Mutating a Minibinder Against a Bacterial Ester Cyclase

The starting design was a helical minibinder of 79 residues, and its target was a bacterial ester cyclase.

Target sequence: MTRHVTILLCALGWLSGCATMSPVERAAAEEARNKQRVQQLTEELYNLRKLDRIPEFIAEDFVDRSQGAPLNAVGPAFIRQQAEASFQRFPELKFDVLHLVADGDLVLVHWKATGPDPQHVDDAGEPRPLLLQGHSLYRLRDGKVVESWDITDRLSPLLQRGYKVVPPTL

Starting design: SFEEMTAEVQPMIDAVEADPGILHREELKALIDEYQEVGNKYYALTNFPIPDPDDPEANAAYARLEELLAQLRALMAGN

Predicted starting complex, target first:
Amino acid sequence: MTRHVTILLCALGWLSGCATMSPVERAAAEEARNKQRVQQLTEELYNLRKLDRIPEFIAEDFVDRSQGAPLNAVGPAFIRQQAEASFQRFPELKFDVLHLVADGDLVLVHWKATGPDPQHVDDAGEPRPLLLQGHSLYRLRDGKVVESWDITDRLSPLLQRGYKVVPPTL
Amino acid sequence: SFEEMTAEVQPMIDAVEADPGILHREELKALIDEYQEVGNKYYALTNFPIPDPDDPEANAAYARLEELLAQLRALMAGN
């Protein structure tokens, strides 16, 4: 009887213990919110291309931590510059979030981008389809991304365009 | 490569920041600022979504980075 009453009251949210959420429950709620923010980021910035909203998702002290990132890969202005260059060259890409995994303040997103490749045309001059996949690891603070580590499979589309991988000269 | 050039520039940035009396300080700062600006442009053209290895705009940015590094080397050698 007592255990059933406690379980019911926790479900209703008015018991002291249920109202103050455990550390595990707070961590899970934060992880869920962070996954939702990354989903929103992908849709609003990269699919809907609402670049004026970058400061809502990207922290002022954001740093791109990817291998080979430039020395000044910082803040919303950097993200805008990267996105503008990408959209100019590939105006019709659609991004799909395939998987999201969260652990604490980290979110790992497995994504794909699809659309016509204006840099790879068939004999009739029509763009061939592009398929690009990658993973982005985000650290969030207060619902904004503060760090990213991105890995994109660029080799597969280059091979599809007919590029070759050759050994280094001895 | 851009990574190797950038790794060479980082200690020059550190030296300029650490020494207010470094020779050619203002010219070094201006060249470093341009290196960072052109570097961001090069990265934007070559990183996402995929590079075009024959992109003339990216190639011009890379050539400018090489020119900036050569000028930085020359000014640093005077210190």
């Amino acid at each position: 009887m007592t255990r059933h009453v406690t379980i019911l009251l926790c479900a209703l949210g008015w018991l002291s213990g249920c109202a103050t959420m455990s550390p595990v429950e707070r961590a899970a709620a934060e992880e869920a919110r962070n996954k939702q923010r990354v989903q929103q980021l992908t849709e609003e910035l990269y699919n809907l291309r609402k670049l004026d909203r970058i400061p809502e998702f990207i922290a002022e002290d954001f740093v791109d931590r990817s291998q080979g990132a430039p020395l000044n890969a910082v803040g919303p202005a950097f993200i805008r510059q990267q996105a503008e260059a990408s959209f100019q060259r590939f105006p019709e890409l659609k991004f799909d979030v395939l998987h999201l995994v969260a652990d604490g303040d980290l979110v790992l997103v497995h994504w794909k981008a699809t659309g016509p490749d204006p840099q790879h045309v068939d004999d009739a001059g029509e763009p061939r389809p592009l398929l690009l996949q990658g993973h982005s690891l985000y650290r969030l603070r207060d619902g904004k991304v503060v760090e990213s580590w991105d890995i994109t499979d660029r080799l597969s589309p280059l091979l599809q365009r007919g590029y070759k991988v050759v050994p280094p000269t001895l | 490569s851009f990574e190797e050039m950038t790794a060479e520039v980082q200690p020059m940035i550190d030296a300029v920041e650490a020494d207010p009396g470094i020779l050619h300080r203002e010219e070094l700062k201006a060249l470093i600022d341009e290196y960072q600006e052109v570097g961001n442009k090069y990265y934007a053209l070559t990183n996402f979504p995929i590079p075009d290895p024959d992109d003339p705009e990216a190639n011009a940015a890379y050539a400018r980075l090489e020119e900036l590094l050569a000028q930085l080397r020359a000014l640093m050698a005077g210190n």

The binder's first two helices lay against a target loop running from Gly68 to Asn72 and the nearby helical residues Phe78 and Gln82. The binder loop that followed, from Asn47 to Pro53, reached target residues including Phe90, Trp111 and Arg154. All structures and binding effects described here were predicted by computer, and none is an experimental finding. Each round mutated the baseline, the best binder so far.

Round 1 combined Phe2His, Tyr43Leu and Asp54Ser. Phe2 had rested on target Pro70, Tyr43 had nestled among target Ala69, Pro70, Phe78 and Gln82, and Asp54 had grazed target Tyr163. For binding, the combination was predicted to be strongly detrimental. The variant could not be placed reliably on the target. Altering both aromatic residues around Pro70 may have removed an anchor, though no single mutation could be blamed.

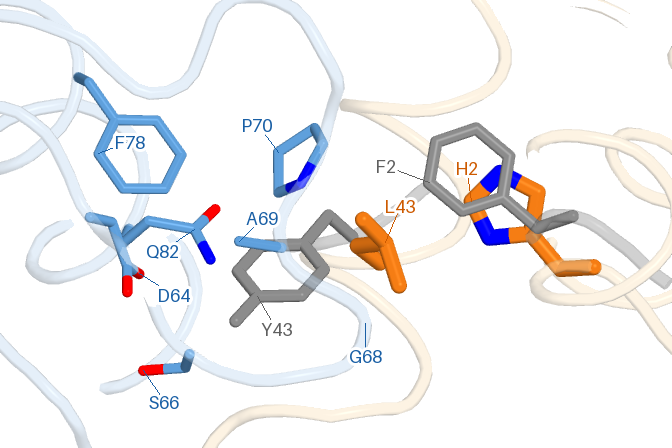
Tyr43Leu and Phe2His near target Pro70, Phe78 and Gln82, with old side chains gray, new ones orange and target residues blue. Here and below, any dashes link polar atoms that lie close in one sampled model; the text follows the consensus of the predictions, so the two can differ.

Round 2 brought Phe2Gly, Lys41Gly and Ala44Met. Beside Phe2's contact with target Pro70, Lys41 had brushed target Gln81, and Ala44 had lain against target Gln82, hydrogen bonding to it through the backbone. Set against the baseline, the variant's predicted binding was inferior. Met44 spread across target Phe78, Gln81, Gln82 and Ala85 but lacked that hydrogen bond, and neither glycine held a contact. Glycine also tends to destabilize helices, which may have added to the cost.

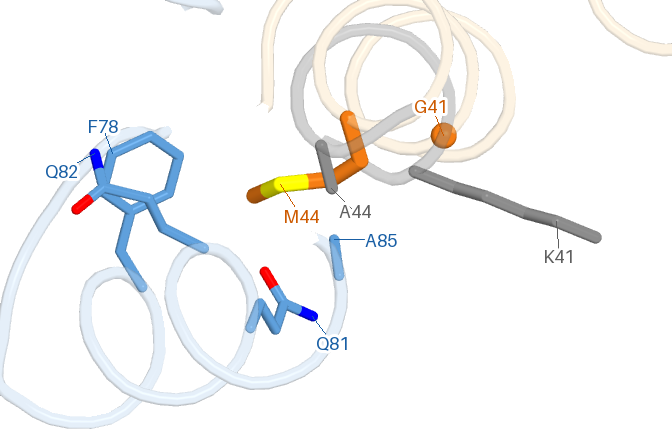
Ala44Met and Lys41Gly beside target Phe78, Gln81, Gln82 and Ala85.

Round 3 introduced Asn40Phe, Pro49Tyr and Pro53Tyr. Asn40 had touched target Pro70 and Phe78 and hydrogen bonded to the backbone of target Asn72. Pro49 had sat against target Ser86, Phe90 and Leu93, and Pro53 against target Tyr163. What these mutations produced in the model was much weaker binding. All three rings found contacts, with Tyr49 shifting to target Phe95, Trp111 and Leu132, but the hydrogen bonds made by positions 40 and 49 disappeared. Replacing two prolines may also have loosened the binder's loop.

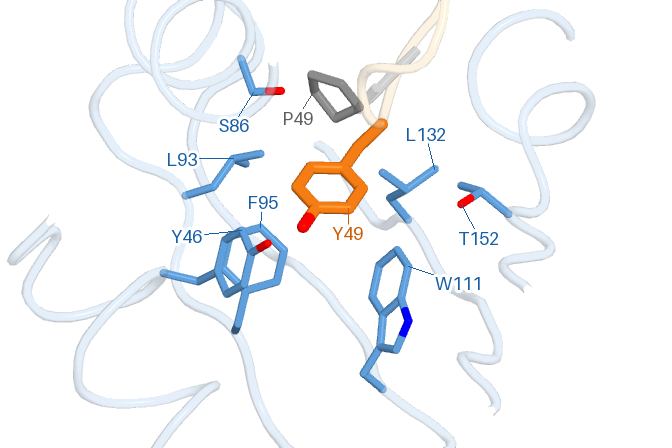
Pro49Tyr among target Ser86, Leu93, Phe95, Trp111 and Leu132.

Round 4 joined Gln10Ser, Pro49Ala and Ile50Glu. Gln10 had skimmed target Leu71, while Ile50, next to the well-packed Pro49, had lain among target Phe90, Leu132, Arg154, Pro157 and Arg161. In the prediction, the set seemed to hurt binding. Ser10 touched Leu71, and Ala49 kept only Phe90. Glu50 formed a salt bridge with Arg161 but came near the like charge of target Asp117, probably a poor exchange for hydrophobic packing.

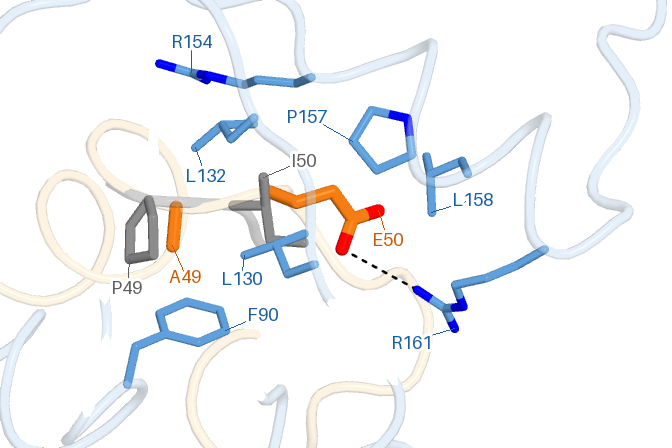
Ile50Glu and Pro49Ala near target Phe90, Leu132, Pro157 and Arg161.

Round 5 tested Phe48Tyr alone, at a loop position that had contacted target Phe95 and Trp111. The change was predicted to be neutral for binding, and the baseline stood. Tyr48 kept Phe95 and traded Trp111 for target Ser86, apparently an even exchange.

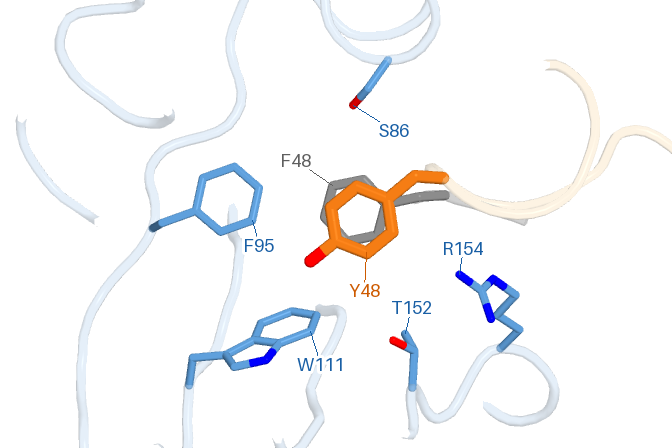
Phe48Tyr beside target Ser86, Phe95 and Trp111.

Round 6 tested Tyr43Phe, removing the hydroxyl from the ring that lay against target Ala69, Pro70, Phe78 and Gln82. For predicted binding, the mutation was neutral, and it was not retained. Phe43 touched the same residues, suggesting that the ring did the work here.

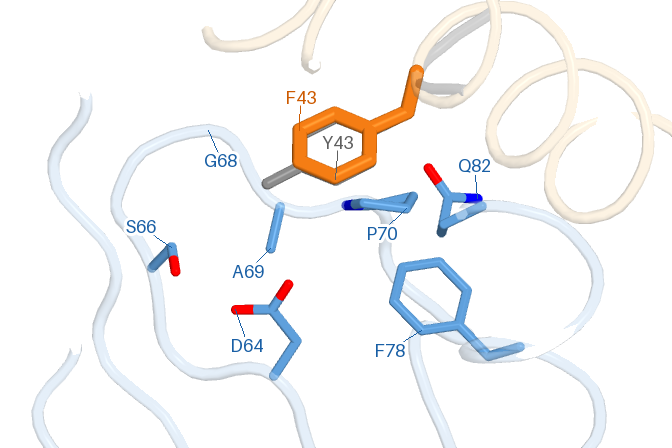
Tyr43Phe among target Ala69, Pro70, Phe78 and Gln82.

Round 7 combined Glu3Met, Val38Glu and Phe48Gln. Glu3 had touched target Gly68 and hydrogen bonded to its backbone, Val38 had made no lasting contact, and Phe48 had lain on target Phe95 and Trp111. Compared with the baseline, the variant's modelled binding was superior, and all three mutations were carried forward. Met3 lay along target Gln67 and Gly68, while Glu38 stayed clear of the target. Gln48 leaned on target Arg89 and hydrogen bonded to the backbone of target Ala85 and, through its own backbone, to target Arg154. Binder Glu57 also gained a salt bridge with Arg89. This polar network may have helped, but the credit could not be divided.

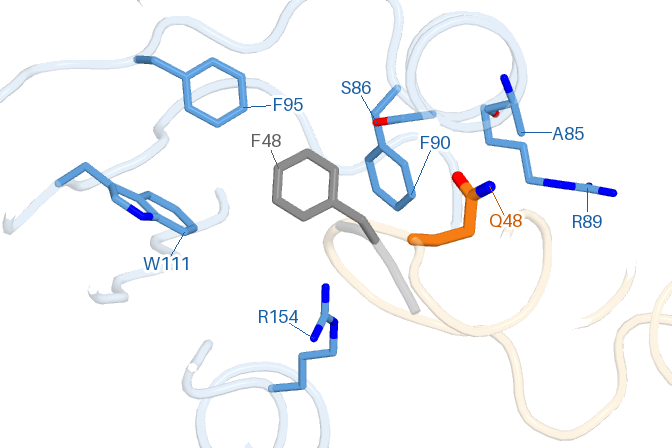
Phe48Gln near target Ala85, Arg89, Phe95, Trp111 and Arg154.

Round 8 applied Gln10Tyr to the new baseline, where Gln10 only skimmed target Leu71. What it produced was weaker predicted binding. Tyr10 settled against Leu71, but binder Asn40 lost touch with target Pro70. The bulky ring may have nudged the helices out of their preferred position.

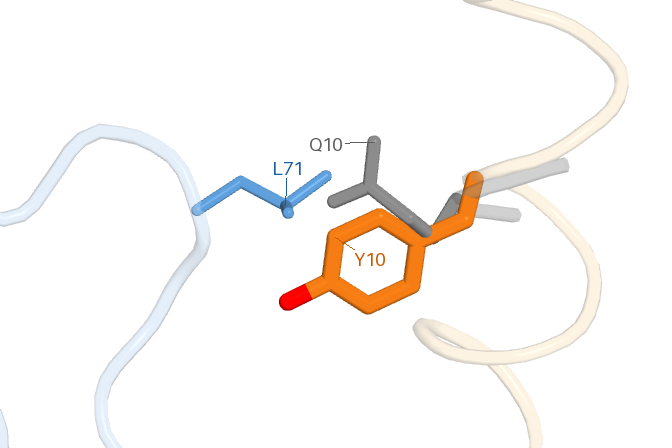
Gln10Tyr beside target Leu71.

Round 9 grouped Thr6Ala, Gln36His and Ala44Thr, whose original residues had rested on target Leu71, Asn72 and Gln82, respectively. According to the model, the group seemed to hurt binding badly. His36 reached Leu71 and Thr44 hydrogen bonded to Gln82, but Ala6 made no lasting contact. Binder Val9 and Tyr35 also came off Leu71, and Phe2 came off target Pro70, suggesting a loosened grip on that target loop.

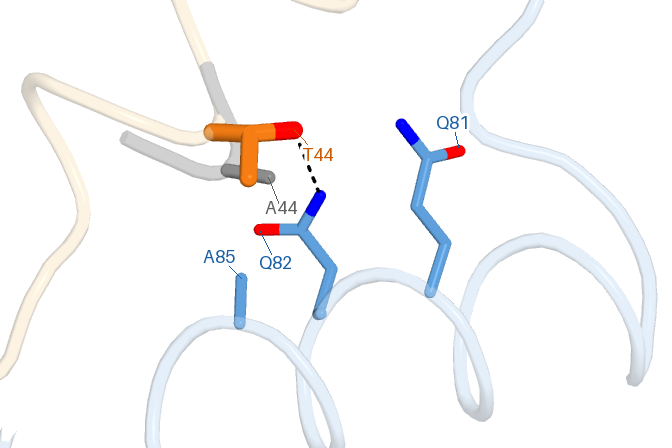
Ala44Thr beside target Gln81, Gln82 and Ala85.

Round 10 tested Pro51Arg, replacing a proline that had lain against target Arg154. The change hurt predicted binding. Arg51 gave up that contact and merely grazed target Leu158. A flexible, positive side chain was probably a poor substitute for a rigid ring beside a target arginine.

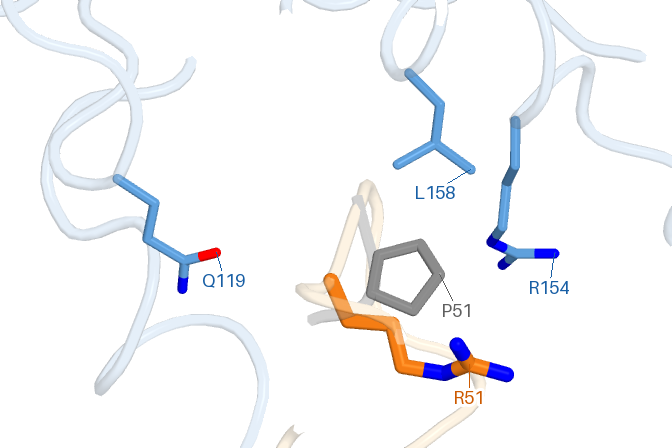
Pro51Arg near target Gln119, Arg154 and Leu158.

Round 11 brought Phe2Leu, Gly39Arg and Lys41Met. Phe2 had rested on target Pro70, Gly39 had only brushed it, and Lys41 had brushed target Gln81. For binding, these mutations were predicted to be detrimental. Arg39 reached Pro70 and hydrogen bonded to the backbone of target Gly68, and Met41 remained peripheral. However, Leu2 held no contact, and binder Met3, Val9 and Tyr35 lost packing on the same target loop. The arginine's gains may not have covered those losses.

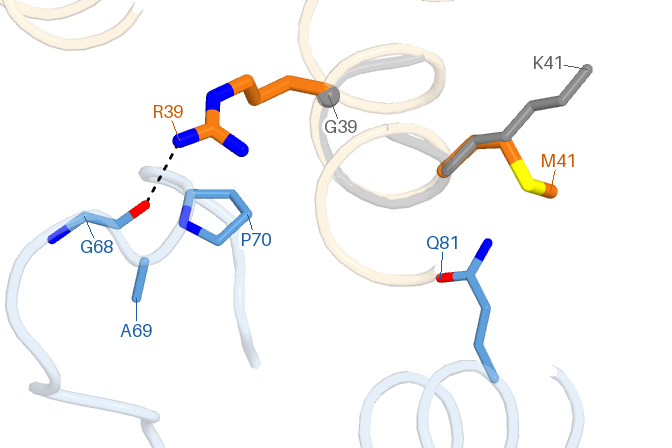
Gly39Arg and Lys41Met near target Gly68, Pro70 and Gln81.

Round 12 tested Asp52Asn, at a loop position in light contact with target Gln119 and Tyr163. The variant's computed binding was practically indistinguishable from that of the baseline, which stayed in place. Asn52 still grazed Gln119, and binder Pro49 gained a backbone hydrogen bond to target Arg154. The charge at this marginal position apparently mattered little.

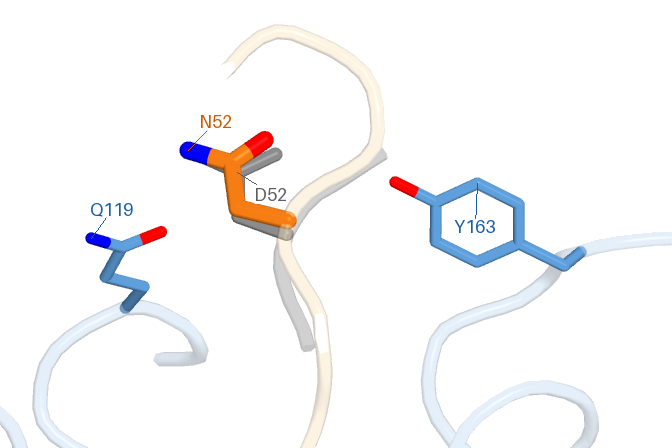
Asp52Asn beside target Gln119 and Tyr163.

Round 13 tested Asn40Ser, shortening the residue that touched target Pro70 and Phe78 and bonded to the backbone of target Asn72. The result in the model was weaker binding. Ser40 still hydrogen bonded to Asn72 but reached neither ring, and binder Val9 and Tyr35 slipped off target Leu71. Asparagine seemed to offer both packing and a backbone bond, a pairing that neither serine nor the earlier phenylalanine reproduced.

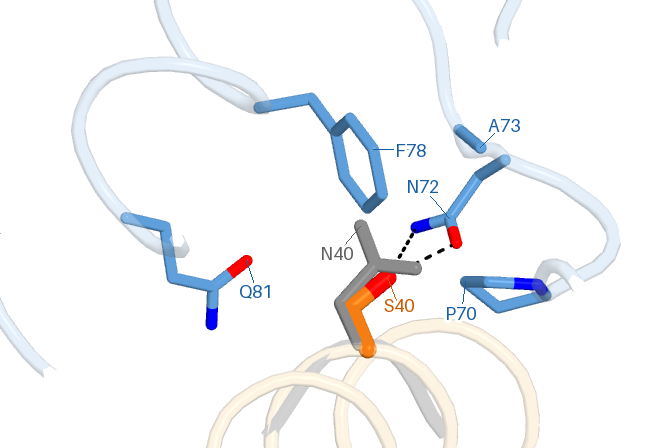
Asn40Ser near target Pro70, Asn72 and Phe78.

Round 14 combined Val9Glu, Gln10Tyr and Leu45Ile. Val9 had lain against target Leu71, Gln10 had skimmed it, and Leu45 had grazed target Arg89. In the prediction, the trio seemed to hurt binding severely, and no reliable bound arrangement emerged. Gln10Tyr had already been unfavorable alone, and a charge beside the hydrophobic Leu71 plausibly made matters worse.

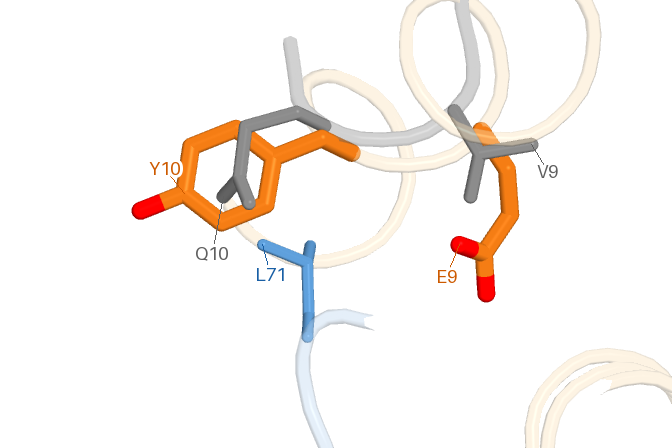
Gln10Tyr and Val9Glu beside target Leu71.

Round 15 tested Thr6Asn, where the threonine had rested on target Leu71. The change helped predicted binding and was kept. Asn6 lay against the same leucine, so the contacts did not explain the gain.

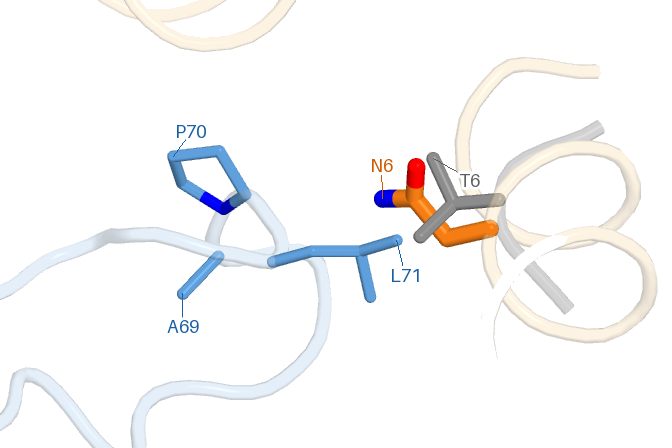
Thr6Asn near target Ala69, Pro70 and Leu71.

The best design thus carried Glu3Met, Thr6Asn, Val38Glu and Phe48Gln. It had a confidently modelled interface and was predicted to bind far better than the starting design.

Final design: SFMEMNAEVQPMIDAVEADPGILHREELKALIDEYQEEGNKYYALTNQPIPDPDDPEANAAYARLEELLAQLRALMAGN

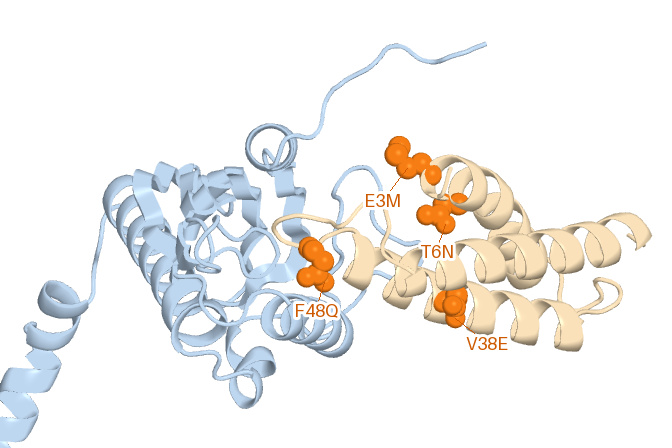
The final complex, with the target pale blue, the binder pale orange and the side chains that differ from the start as orange spheres.

For this target, the predictions favored a close grip on the loop around its Pro70 and Leu71. On the binder, that meant an aromatic ring at position 43, either tyrosine or phenylalanine, and asparagine at 6 and 40. Phe2, Val9 and Tyr35 completed the packing, and the small Ala44 sat against target Gln82, although these residues were never varied alone. Met3 and Gln48 belonged to a favorable combination, with Gln48 supplying hydrogen bonds near target Ala85 and Arg154.

In the binder's loop, the predictions favored keeping Pro51 and, on the less direct evidence of combined mutations, Pro49 and the hydrophobic Ile50 against target Phe90. Asn47 bonded to target Arg154, and the acidic Asp55 and Glu57 paired with target Arg89. The models argued against tyrosine at 10, serine at 40 and arginine at 51, and more tentatively against negative charge at 9 or 50. New contacts were seldom favored when they came at the expense of existing packing.